# A nanobody on the helices of a WXG-containing protein

The target is a 100-residue WXG protein from Eubacteriales; the stretch modelled may be one domain of it. The binder is a nanobody of 118 residues. Both chains are numbered sequentially.

Target sequence: MSESVIRKLDTSKMDAAIKAFSEGVKEYNNIRTTVKLATTNLFLDWSGKGRNAFEKDYEAIYIQLKDIEDILYELYNALVDGLSAYISSDEALNKKMTR

Starting binder sequence: QVQLQESGGGLVQPGGSLRLSCAASGSDISTYYMGWYRQVPGKERELVATINDYGFTYFADSARGRFTISRGNAKNTVYLQMNNLKPEDTAVYYCWSYPSDRPLYDTWGQGTQVTVSS

Modelled complex:
Amino acid sequence: MSESVIRKLDTSKMDAAIKAFSEGVKEYNNIRTTVKLATTNLFLDWSGKGRNAFEKDYEAIYIQLKDIEDILYELYNALVDGLSAYISSDEALNKKMTR
Amino acid sequence: QVQLQESGGGLVQPGGSLRLSCAASGSDISTYYMGWYRQVPGKERELVATINDYGFTYFADSARGRFTISRGNAKNTVYLQMNNLKPEDTAVYYCWSYPSDRPLYDTWGQGTQVTVSS
């Protein structure tokens, strides 16, 4: 046994982290969807000057919520890409070790 | 301005399956939230399923486990696969869409009838 040899990544913990993050992104999507549905229903019964002001505030807020979704998705992708790169490196080392 | 055209509705027996399609034109839907609503006469439209621009989905409780939603961005189309259909699934199904960064720009299709009858 070579104790200076490569330490294997525990991919089960990485997989669990990716799954947990994916569930978080999914829950965020659920929140945005719920907000959209509630405001759609509200706008059906609402008219007047107050509605126009609310629509502008809502649009600004919704754009910020979309920005957060984009960030969460980028972080999720970084985890997946990082795991894929590590697995590819580990497979290359295994290939060398089985020659 | 996106336009939406549904297809795939019809009459089916309980336990059967249908696949609805929503073909979009006028804009590329890759950055749109897409979804399906349904309406029974005399009732409000209710959400069935959505898919965001990253492919994450949301389902109403009535659809969860029986329906799936997917997008074919190359064909500018969204699909609703409905399995194990029940009489209470009888409704007009509407495709629905809005740009992911413009939530006040909803677009609706004309609707397609789904009838589940023994």

The starting nanobody lies against a helical surface that mixes charged residues with greasy ones. In CDR1, binder Tyr33 hydrogen-bonds to the target's Arg32 and Glu69. In CDR2, binder Asp53 forms a salt bridge with target Lys66, though target Glu69 is close enough to repel it. Its neighbour Tyr54 hydrogen-bonds to target Asp70 and packs against Tyr73, Phe56 covers target Val25 and Tyr73, and Tyr58 rests on target Asn30 and Thr33. CDR3 gathers around target Lys36: Trp96 and Tyr98 pack on it and Asp106 pairs with its charge, while Leu104 packs against target Phe43, Glu55 and Tyr58. Framework residues Tyr37 and Leu47 touch target Leu37.

The structures and the binding outcomes in every trial below are computed predictions, not laboratory measurements.

## Trial 1: Tyr54→Arg/Phe56→Tyr/Asp106→Ala

This triple edit is expected to hurt, so the starting design remains the incumbent. In the incumbent, Tyr54 and Phe56 both pack on target Tyr73, and Asp106 forms a salt bridge with target Lys36. The model doesn't settle on a reliable position for the variant, so its new contacts can't be read. Alanine has no charge to offer Lys36, which may contribute, but three edits changed together.

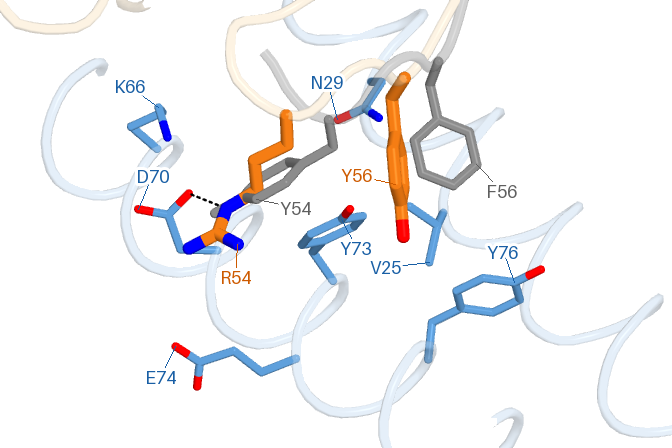
Close-up of Tyr54→Arg and Phe56→Tyr, with the old side chains gray, the new ones orange and target residues, including Val25, Asp70 and Tyr73, blue. Throughout, dashed lines are the polar contacts of just the one model drawn; the discussion ignores those that don't recur across predictions.

## Trial 2: Tyr54→Ser/Asp106→Leu

Predicted affinity falls again, and the incumbent stands. Serine is far smaller than the tyrosine that reached target Glu69, Asp70 and Tyr73, and leucine replaces the acid facing target Lys36. Once more the variant has no dependable modelled pose. Losing the negative charge beside Lys36 is a plausible cause, though the pair can't be separated.

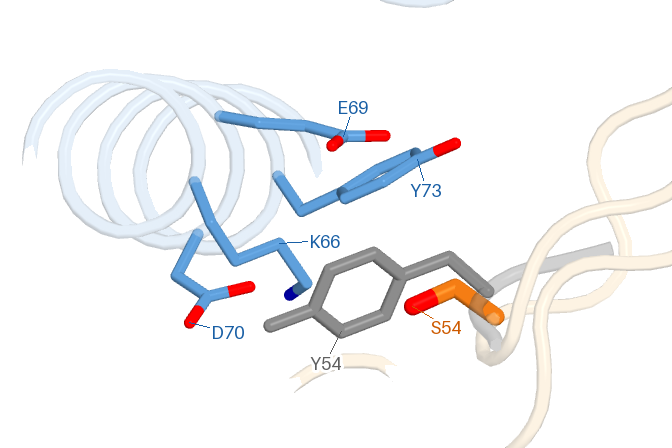
Close-up of Tyr54→Ser beside target Lys66, Glu69, Asp70 and Tyr73.

## Trial 3: Tyr33→Asp/Tyr98→Phe

Here there is a predicted gain, and the double variant becomes the incumbent. At position 33, the tyrosine's hydrogen bonds to target Arg32 and Glu69 give way to a salt bridge between Asp33 and Arg32. At position 98, phenylalanine still packs on target Lys36 and Tyr62 but loses the hydrogen bond to Tyr62. Leu104 adds packing on target Glu59, while the backbone of Ser100 lets go of Arg32. The opposite charges at Asp33 and Arg32 probably help; the share due to Phe98 is unknown.

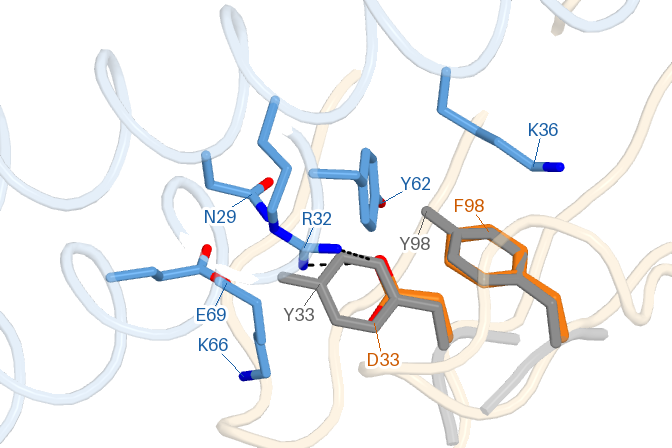
Close-up of Tyr98→Phe and Tyr33→Asp, with target Arg32, Lys36, Tyr62 and Glu69 among the residues drawn.

## Trial 4: Tyr58→Ser/Ser100→Glu

The pair is expected to hurt, and the incumbent holds. Ser58 keeps the tyrosine's contact with target Asn30 but not the one with Thr33. Glu100 still packs on target Lys66, yet it also comes close to Asp70, another acid. Elsewhere, Asp106 gains a hydrogen bond to target Thr40 and Tyr37 loses Leu37. The smaller side chain at 58 and the repulsion at 100 both look unfavorable, and either could be responsible.

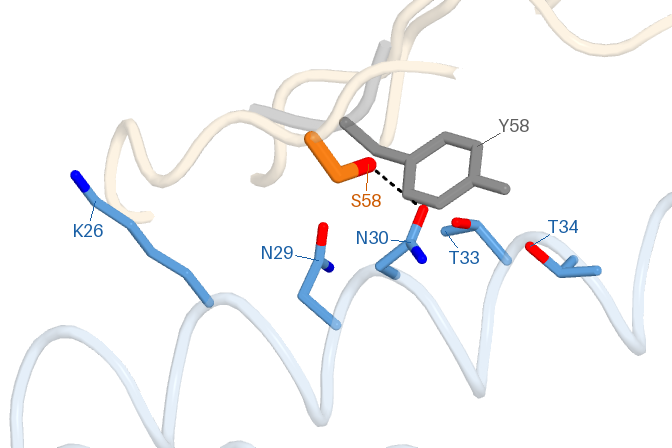
Close-up of Tyr58→Ser, with target Asn29, Asn30 and Thr33 among the residues drawn.

## Trial 5: Asp53→Gln/Tyr54→Ile

A large predicted loss follows from this pair, which is not carried forward. Asp53 holds a salt bridge with target Lys66 while tolerating two nearby acids, Glu69 and Asp70. Glutamine would ease that repulsion but cannot pair with the lysine's charge. Ile54 replaces a tyrosine that bonds to target Asp70 and packs on Tyr73. No trustworthy pose emerges, so the lost charge pair is only a likely contributor.

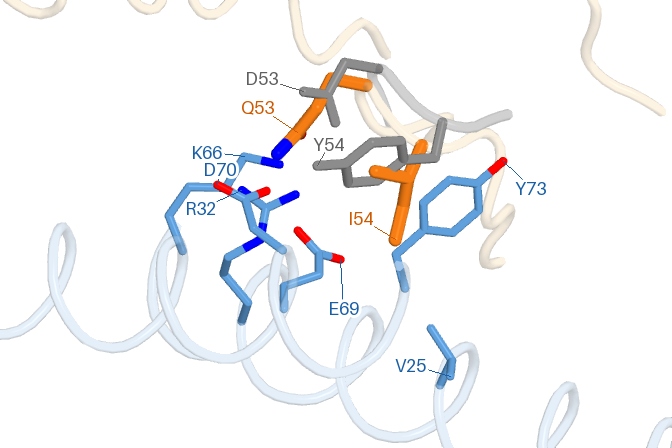
Close-up of Tyr54→Ile and Asp53→Gln, the variant laid onto the earlier design's pose, near target Lys66, Glu69, Asp70 and Tyr73.

## Trial 6: Tyr58→Phe/Trp96→Tyr

Both edits swap one aromatic residue for another, and predicted affinity drops; the incumbent is unchanged. Tyr58 had been packing on target Asn30 and Thr33, and Trp96 on target Lys36 and Leu37. Tyrosine offers less surface than tryptophan, which may matter at 96. With no reliable model of the variant, the contacts cannot say which edit costs more.

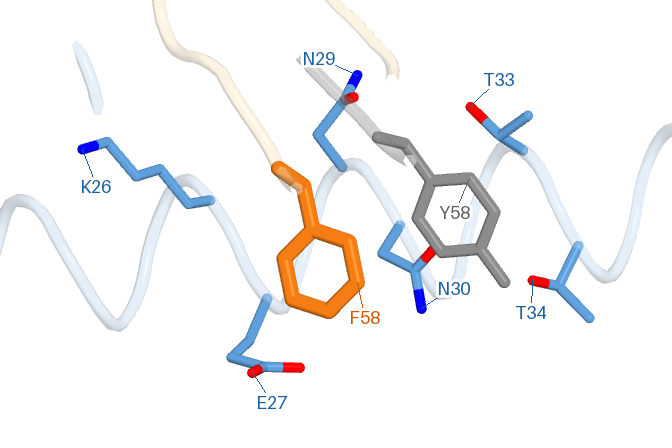
Close-up of Tyr58→Phe, with target Asn29, Asn30, Thr33 and Thr34 among the residues drawn.

## Trial 7: Asn52→Gln/Leu104→Thr

This one brings a predicted loss, leaving the incumbent in place. Gln52 reproduces both of the asparagine's contacts, packing on target Asn29 and hydrogen-bonding to Glu69. Thr104 keeps only target Glu55, where leucine had also covered Phe43, Tyr58 and Glu59. A few new contacts appear, among them binder Tyr58 hydrogen-bonding to target Asn30, but they don't make up the difference. A smaller, more polar side chain in place of the leucine that packed on Phe43 is the likelier problem.

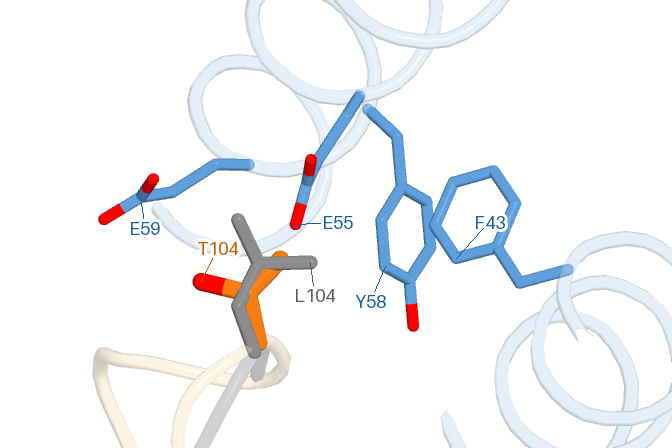
Close-up of Leu104→Thr with target Phe43, Glu55, Tyr58 and Glu59.

## Trial 8: Asn52→Gly/Phe98→Leu

Predicted affinity is essentially unchanged, so the incumbent is kept. Gly52 loses the hydrogen bond to target Glu69 and only grazes Asn29. Leu98 maintains the packing on target Lys36 and Tyr62. Asp33 picks up target Asn29 and Thr33 but moves near the acid Glu69, and Pro103 loses target Tyr58. These small gains and losses may simply cancel.

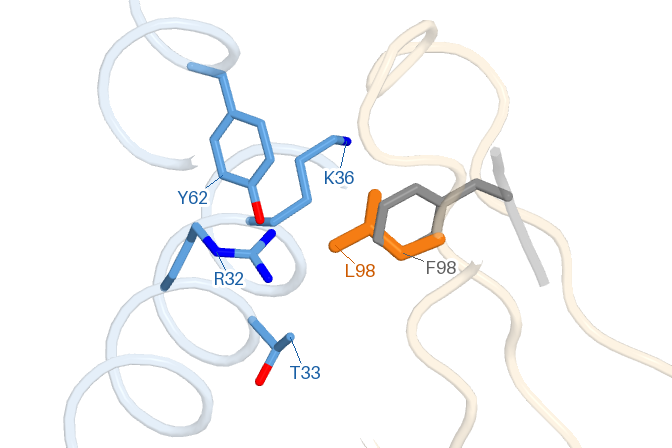
Close-up of Phe98→Leu with target Arg32, Thr33, Lys36 and Tyr62.

## Trial 9: Phe98→Met/Ser100→His/Tyr105→Arg

The triple edit is expected to help and becomes the new incumbent. Met98 still packs on target Lys36 but gives up Tyr62. His100 stays on target Lys66, as the serine did. Position 105 has no lasting contact with the target either before or after, and Pro103 loses target Tyr58. On paper the contacts shrink slightly, so they don't explain the gain, and it can't be assigned to any one edit.

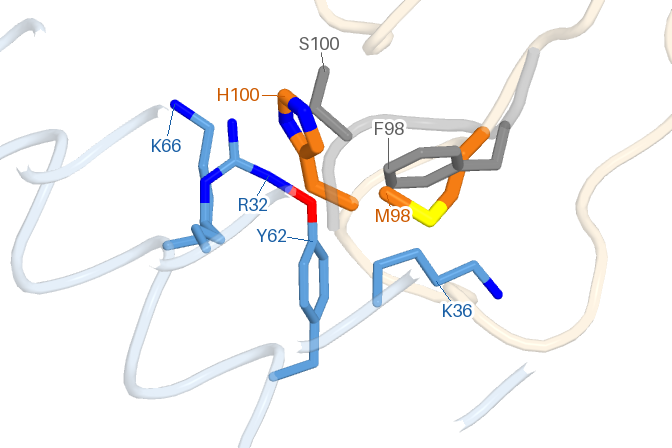
Close-up of Phe98→Met and Ser100→His with target Arg32, Lys36, Tyr62 and Lys66.

## Trial 10: Tyr54→Phe/Met98→Asp

Predicted affinity falls steeply, and the incumbent survives. Phe54 loses the hydrogen bond to target Asp70 but still packs on Tyr73 and now on Glu69. Asp98 looks attractive by contacts alone, with a salt bridge to target Lys36 and a hydrogen bond to Tyr62. Meanwhile Asn52 loses its bond to target Asn29, and Leu104 its packing on target Tyr58. These modest losses don't explain so large a drop; the new salt bridge plainly isn't enough to prevent it.

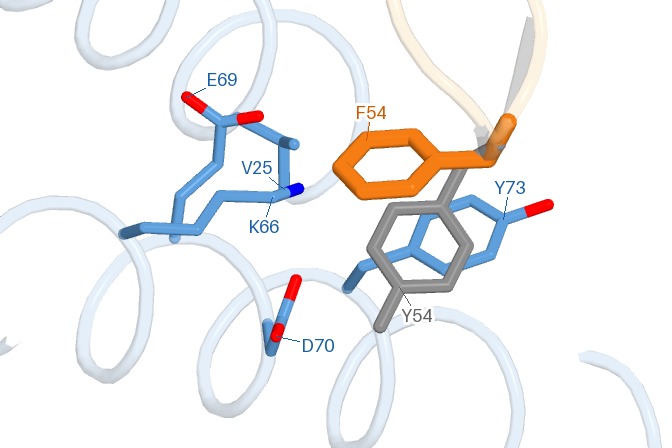
Close-up of Tyr54→Phe, with target Glu69, Asp70 and Tyr73 among the residues drawn.

## Trial 11: Tyr58→Ile/Met98→Phe/His100→Ser

Two of these edits restore the residues that 98 and 100 carried before Trial 9. Together the three are expected to hurt, and the incumbent stays. Yet every edited position keeps its old partners: Ile58 on target Asn30 and Thr33, Phe98 on Lys36, Ser100 on Lys66. The only listed loss is the hydrogen bond from Asn52 to target Asn29. The contacts leave the result largely unexplained.

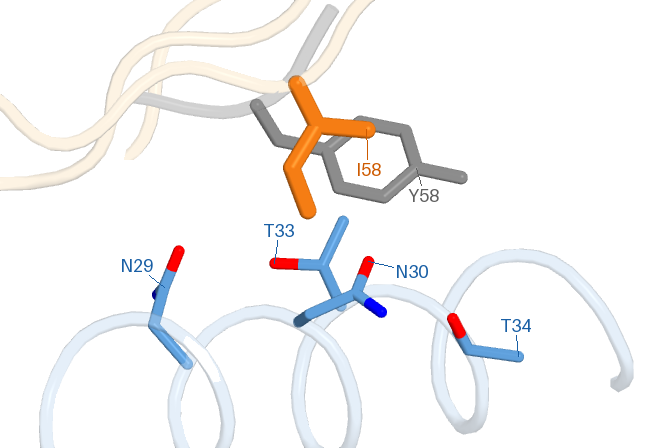
Close-up of Tyr58→Ile with target Asn29, Asn30, Thr33 and Thr34.

## Trial 12: Asp33→Ser/Pro103→Ile

This pair carries a large predicted loss and is dropped. Ser33 replaces the salt bridge to target Arg32 with a hydrogen bond. Pro103 had packed on target Glu59, Tyr62 and Ile63, with its backbone bonded to Lys36; Ile103 keeps no steady contact at all. Thr50 gains target Asn29 and Thr33, but Phe56 and Tyr58 each lose a contact. Lost charge at 33 and lost packing at 103 both fit the result.

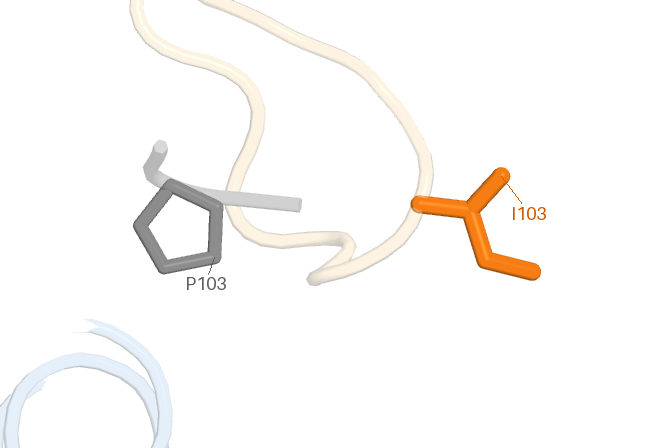
Close-up of Pro103→Ile, the old binder laid onto the new pose, with no target residue close enough to be drawn.

## Trial 13: Thr50→Val/Pro103→Glu

Again the predicted loss is large, and the incumbent remains. Thr50 had only brushed target Thr33, so Val50 has little to lose. Glu103, however, forfeits everything the proline held: target Glu59, Tyr62, Ile63 and the backbone bond to Lys36. Leu104 also loses target Glu55 and Tyr58, and the binder's Glu44 ends up near target Asp45. An acid introduced where the proline sat beside Glu59 would probably be repelled.

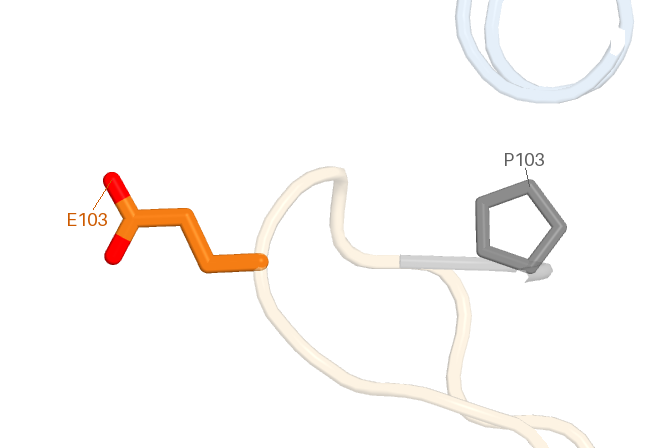
Close-up of Pro103→Glu, the old binder laid onto the new pose, with no target residue close enough to be drawn.

## Trial 14: Asp53→Ser/Asp106→Leu

Removing both acids is expected to hurt badly, and nothing is carried forward. Asp53 pairs with target Lys66 and Asp106 with target Lys36; serine and leucine can form neither salt bridge. The variant's pose is too uncertain to read, but losing two charge pairs at once is a reasonable explanation.

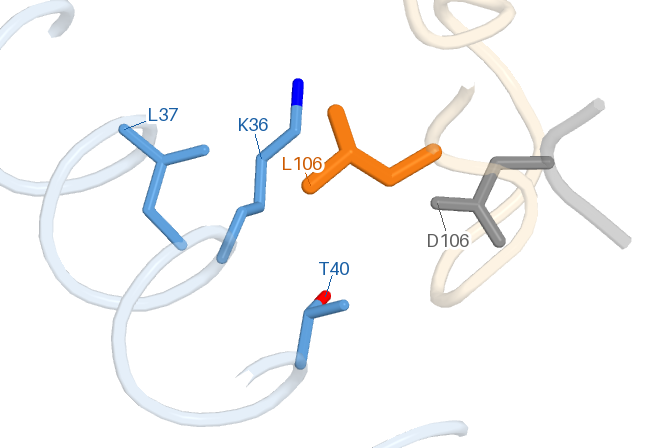
Close-up of Asp106→Leu with target Lys36, Leu37 and Thr40.

## Trial 15: Tyr54→Leu/Tyr58→Leu/Arg102→Gln

Despite three substitutions, predicted affinity barely moves, and the incumbent is retained. Leu54 keeps target Tyr73 but drops Asp70. Leu58 holds on to target Asn30 and Thr33. Gln102 merely grazes target Glu59, where arginine had made a salt bridge. Thr50 gains packing on target Thr33, while Asn52 loses Asn29. The contacts suggest a loss that the prediction doesn't show, perhaps because leucine preserves much of the greasy packing.

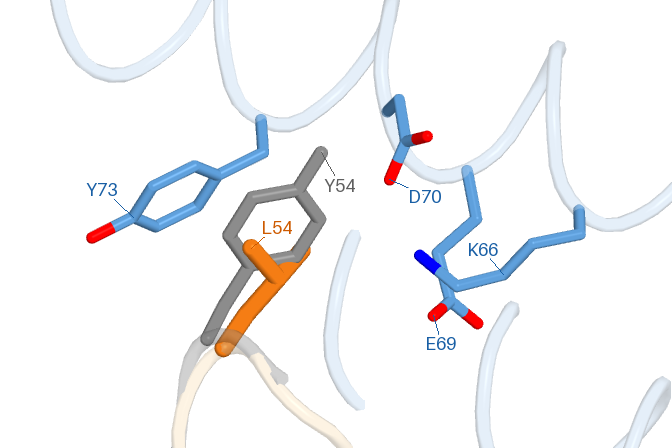
Close-up of Tyr54→Leu with target Lys66, Glu69, Asp70 and Tyr73.

## Trial 16: Thr50→His/Tyr54→Ile/Tyr58→Arg

The outcome is a predicted loss, with the incumbent unchanged. His50 now packs on target Thr33. Arg58 bonds to the backbone of target Asn30 and to Thr34 while still packing on Thr33. Ile54 retains target Tyr73 but not Asp70, and Asn52 loses Asn29. Since the new contacts are at least as numerous as those lost, they don't account for the decline.

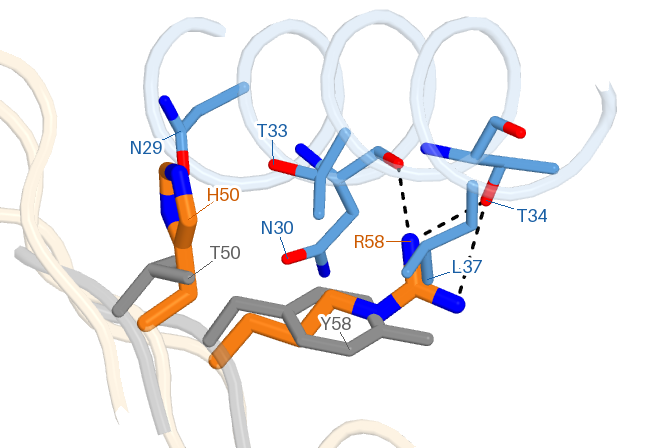
Close-up of Tyr58→Arg and Thr50→His, with target Asn30, Thr33 and Thr34 among the residues drawn.

## Trial 17: Asp33→Tyr/Pro103→Ile

Tyr33 is the starting residue, brought back here alongside Ile103. Predicted affinity falls sharply, and the incumbent stays. The edits remove the charge that pairs with target Arg32 and the proline that packs on target Glu59, Tyr62 and Ile63. No pose is reliable enough to show what replaces them. The lost charge pair may contribute, but its share can't be isolated.

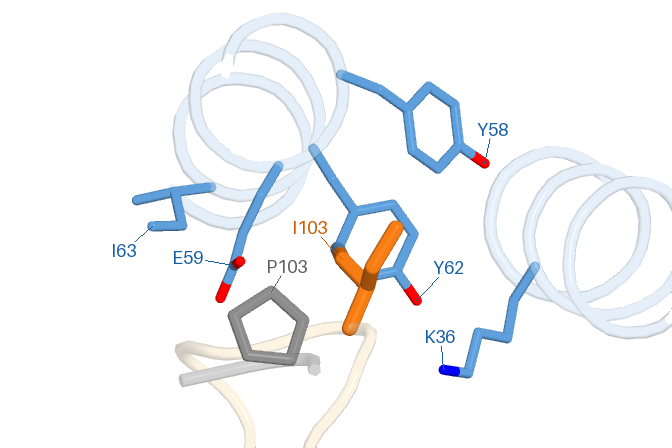
Close-up of Pro103→Ile with target Lys36, Tyr58, Glu59, Tyr62 and Ile63.

## Trial 18: Phe56→Lys/Thr57→Met/His100→Gln

A severe predicted loss rules this triple out. Phe56 had covered target Val25, Lys26, Asn29 and Tyr73; Thr57 had bonded to Lys26 through its backbone; His100 had packed on Lys66. The modelled pose is again unreliable. Lys56 would bring a positive charge towards target Lys26, a likely source of repulsion, though the other edits may share the blame.

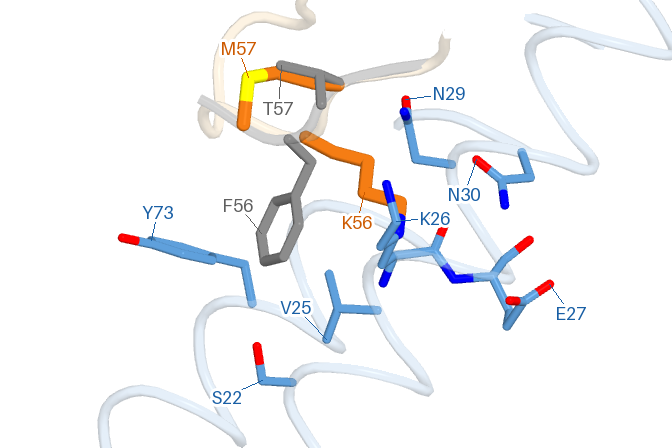
Close-up of Phe56→Lys and Thr57→Met, the variant laid onto the earlier design's pose, with target Val25, Lys26, Asn29 and Tyr73 among the residues drawn.

## Trial 19: Asp28→Thr/Phe56→Leu

This pair is expected to help, and it replaces the incumbent. Position 28 makes no steady contact before or after. Leu56 is still greasy but smaller, and it keeps only target Asn29, giving up Val25, Lys26 and Tyr73. Elsewhere Tyr37 gains target Thr40, Arg45 gains Leu44, and Arg102 adds a salt bridge with Glu55. That extra charge pair may help offset the lost packing, but the two edits remain unseparated.

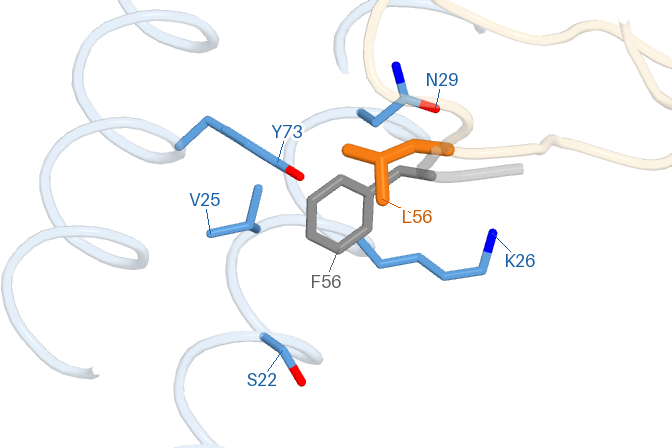
Close-up of Phe56→Leu with target Ser22, Val25, Lys26, Asn29 and Tyr73.

## The final design

The variant from Trial 19 is the overall best, with a large predicted gain over the starting design. It carries Asp28→Thr, Tyr33→Asp, Phe56→Leu, Tyr98→Met, Ser100→His and Tyr105→Arg. Its modelled interface deserves moderate confidence. In this model Arg105 does reach the target, pairing with Glu55 although Arg51 is close by.

Final binder sequence: QVQLQESGGGLVQPGGSLRLSCAASGSTISTYDMGWYRQVPGKERELVATINDYGLTYFADSARGRFTISRGNAKNTVYLQMNNLKPEDTAVYYCWSMPHDRPLRDTWGQGTQVTVSS

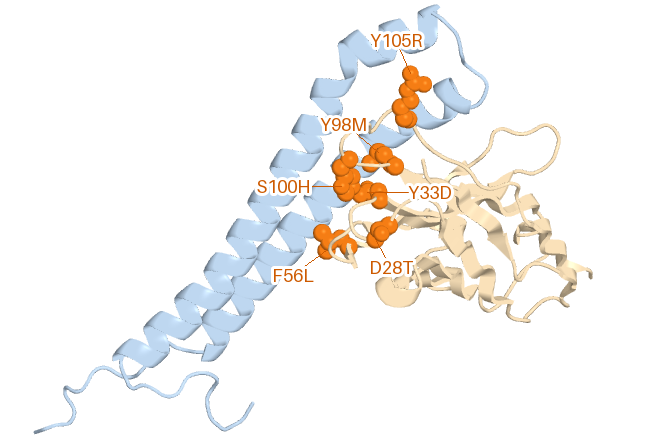
The whole final complex, with the target pale blue, the binder pale orange and the side chains that differ from the start shown as orange spheres.

## What this target wants from a binder

The predictions favor acids opposite the target's basic residues. Asp53 faces Lys66, Asp106 faces Lys36 and Asp33 faces Arg32, and every trial that removes one of these acids fares worse. Each such trial also changes something else, so the size of each contribution is uncertain. Acids are not welcome everywhere: Glu100, Glu103 and Asp98 all appear in losing combinations, the last despite gaining a salt bridge.

Pro103 looks best left alone, since all three trials replacing it bring large predicted losses, always with a partner edit. Trp96 and Leu104 were each tested once, also in pairs, and the results lean towards keeping a large aromatic on Lys36 and a greasy side chain against Phe43.

Position 98 favors an uncharged, greasy side chain, with methionine present in the best design. Position 56 seems to want a greasy residue too: leucine is in a winning pair, while tyrosine and lysine are in losing sets. At 100, histidine sits in the best design, and glutamate, glutamine and a return to serine all accompany losses.

Tyr54 and Tyr58 are best kept by default. No replacement improves on them, although leucine at both, together with Arg102→Gln, comes out even. Above all, contact lists are only a partial guide here: some variants gain contacts and still fall in the predictions, while others lose them and rise.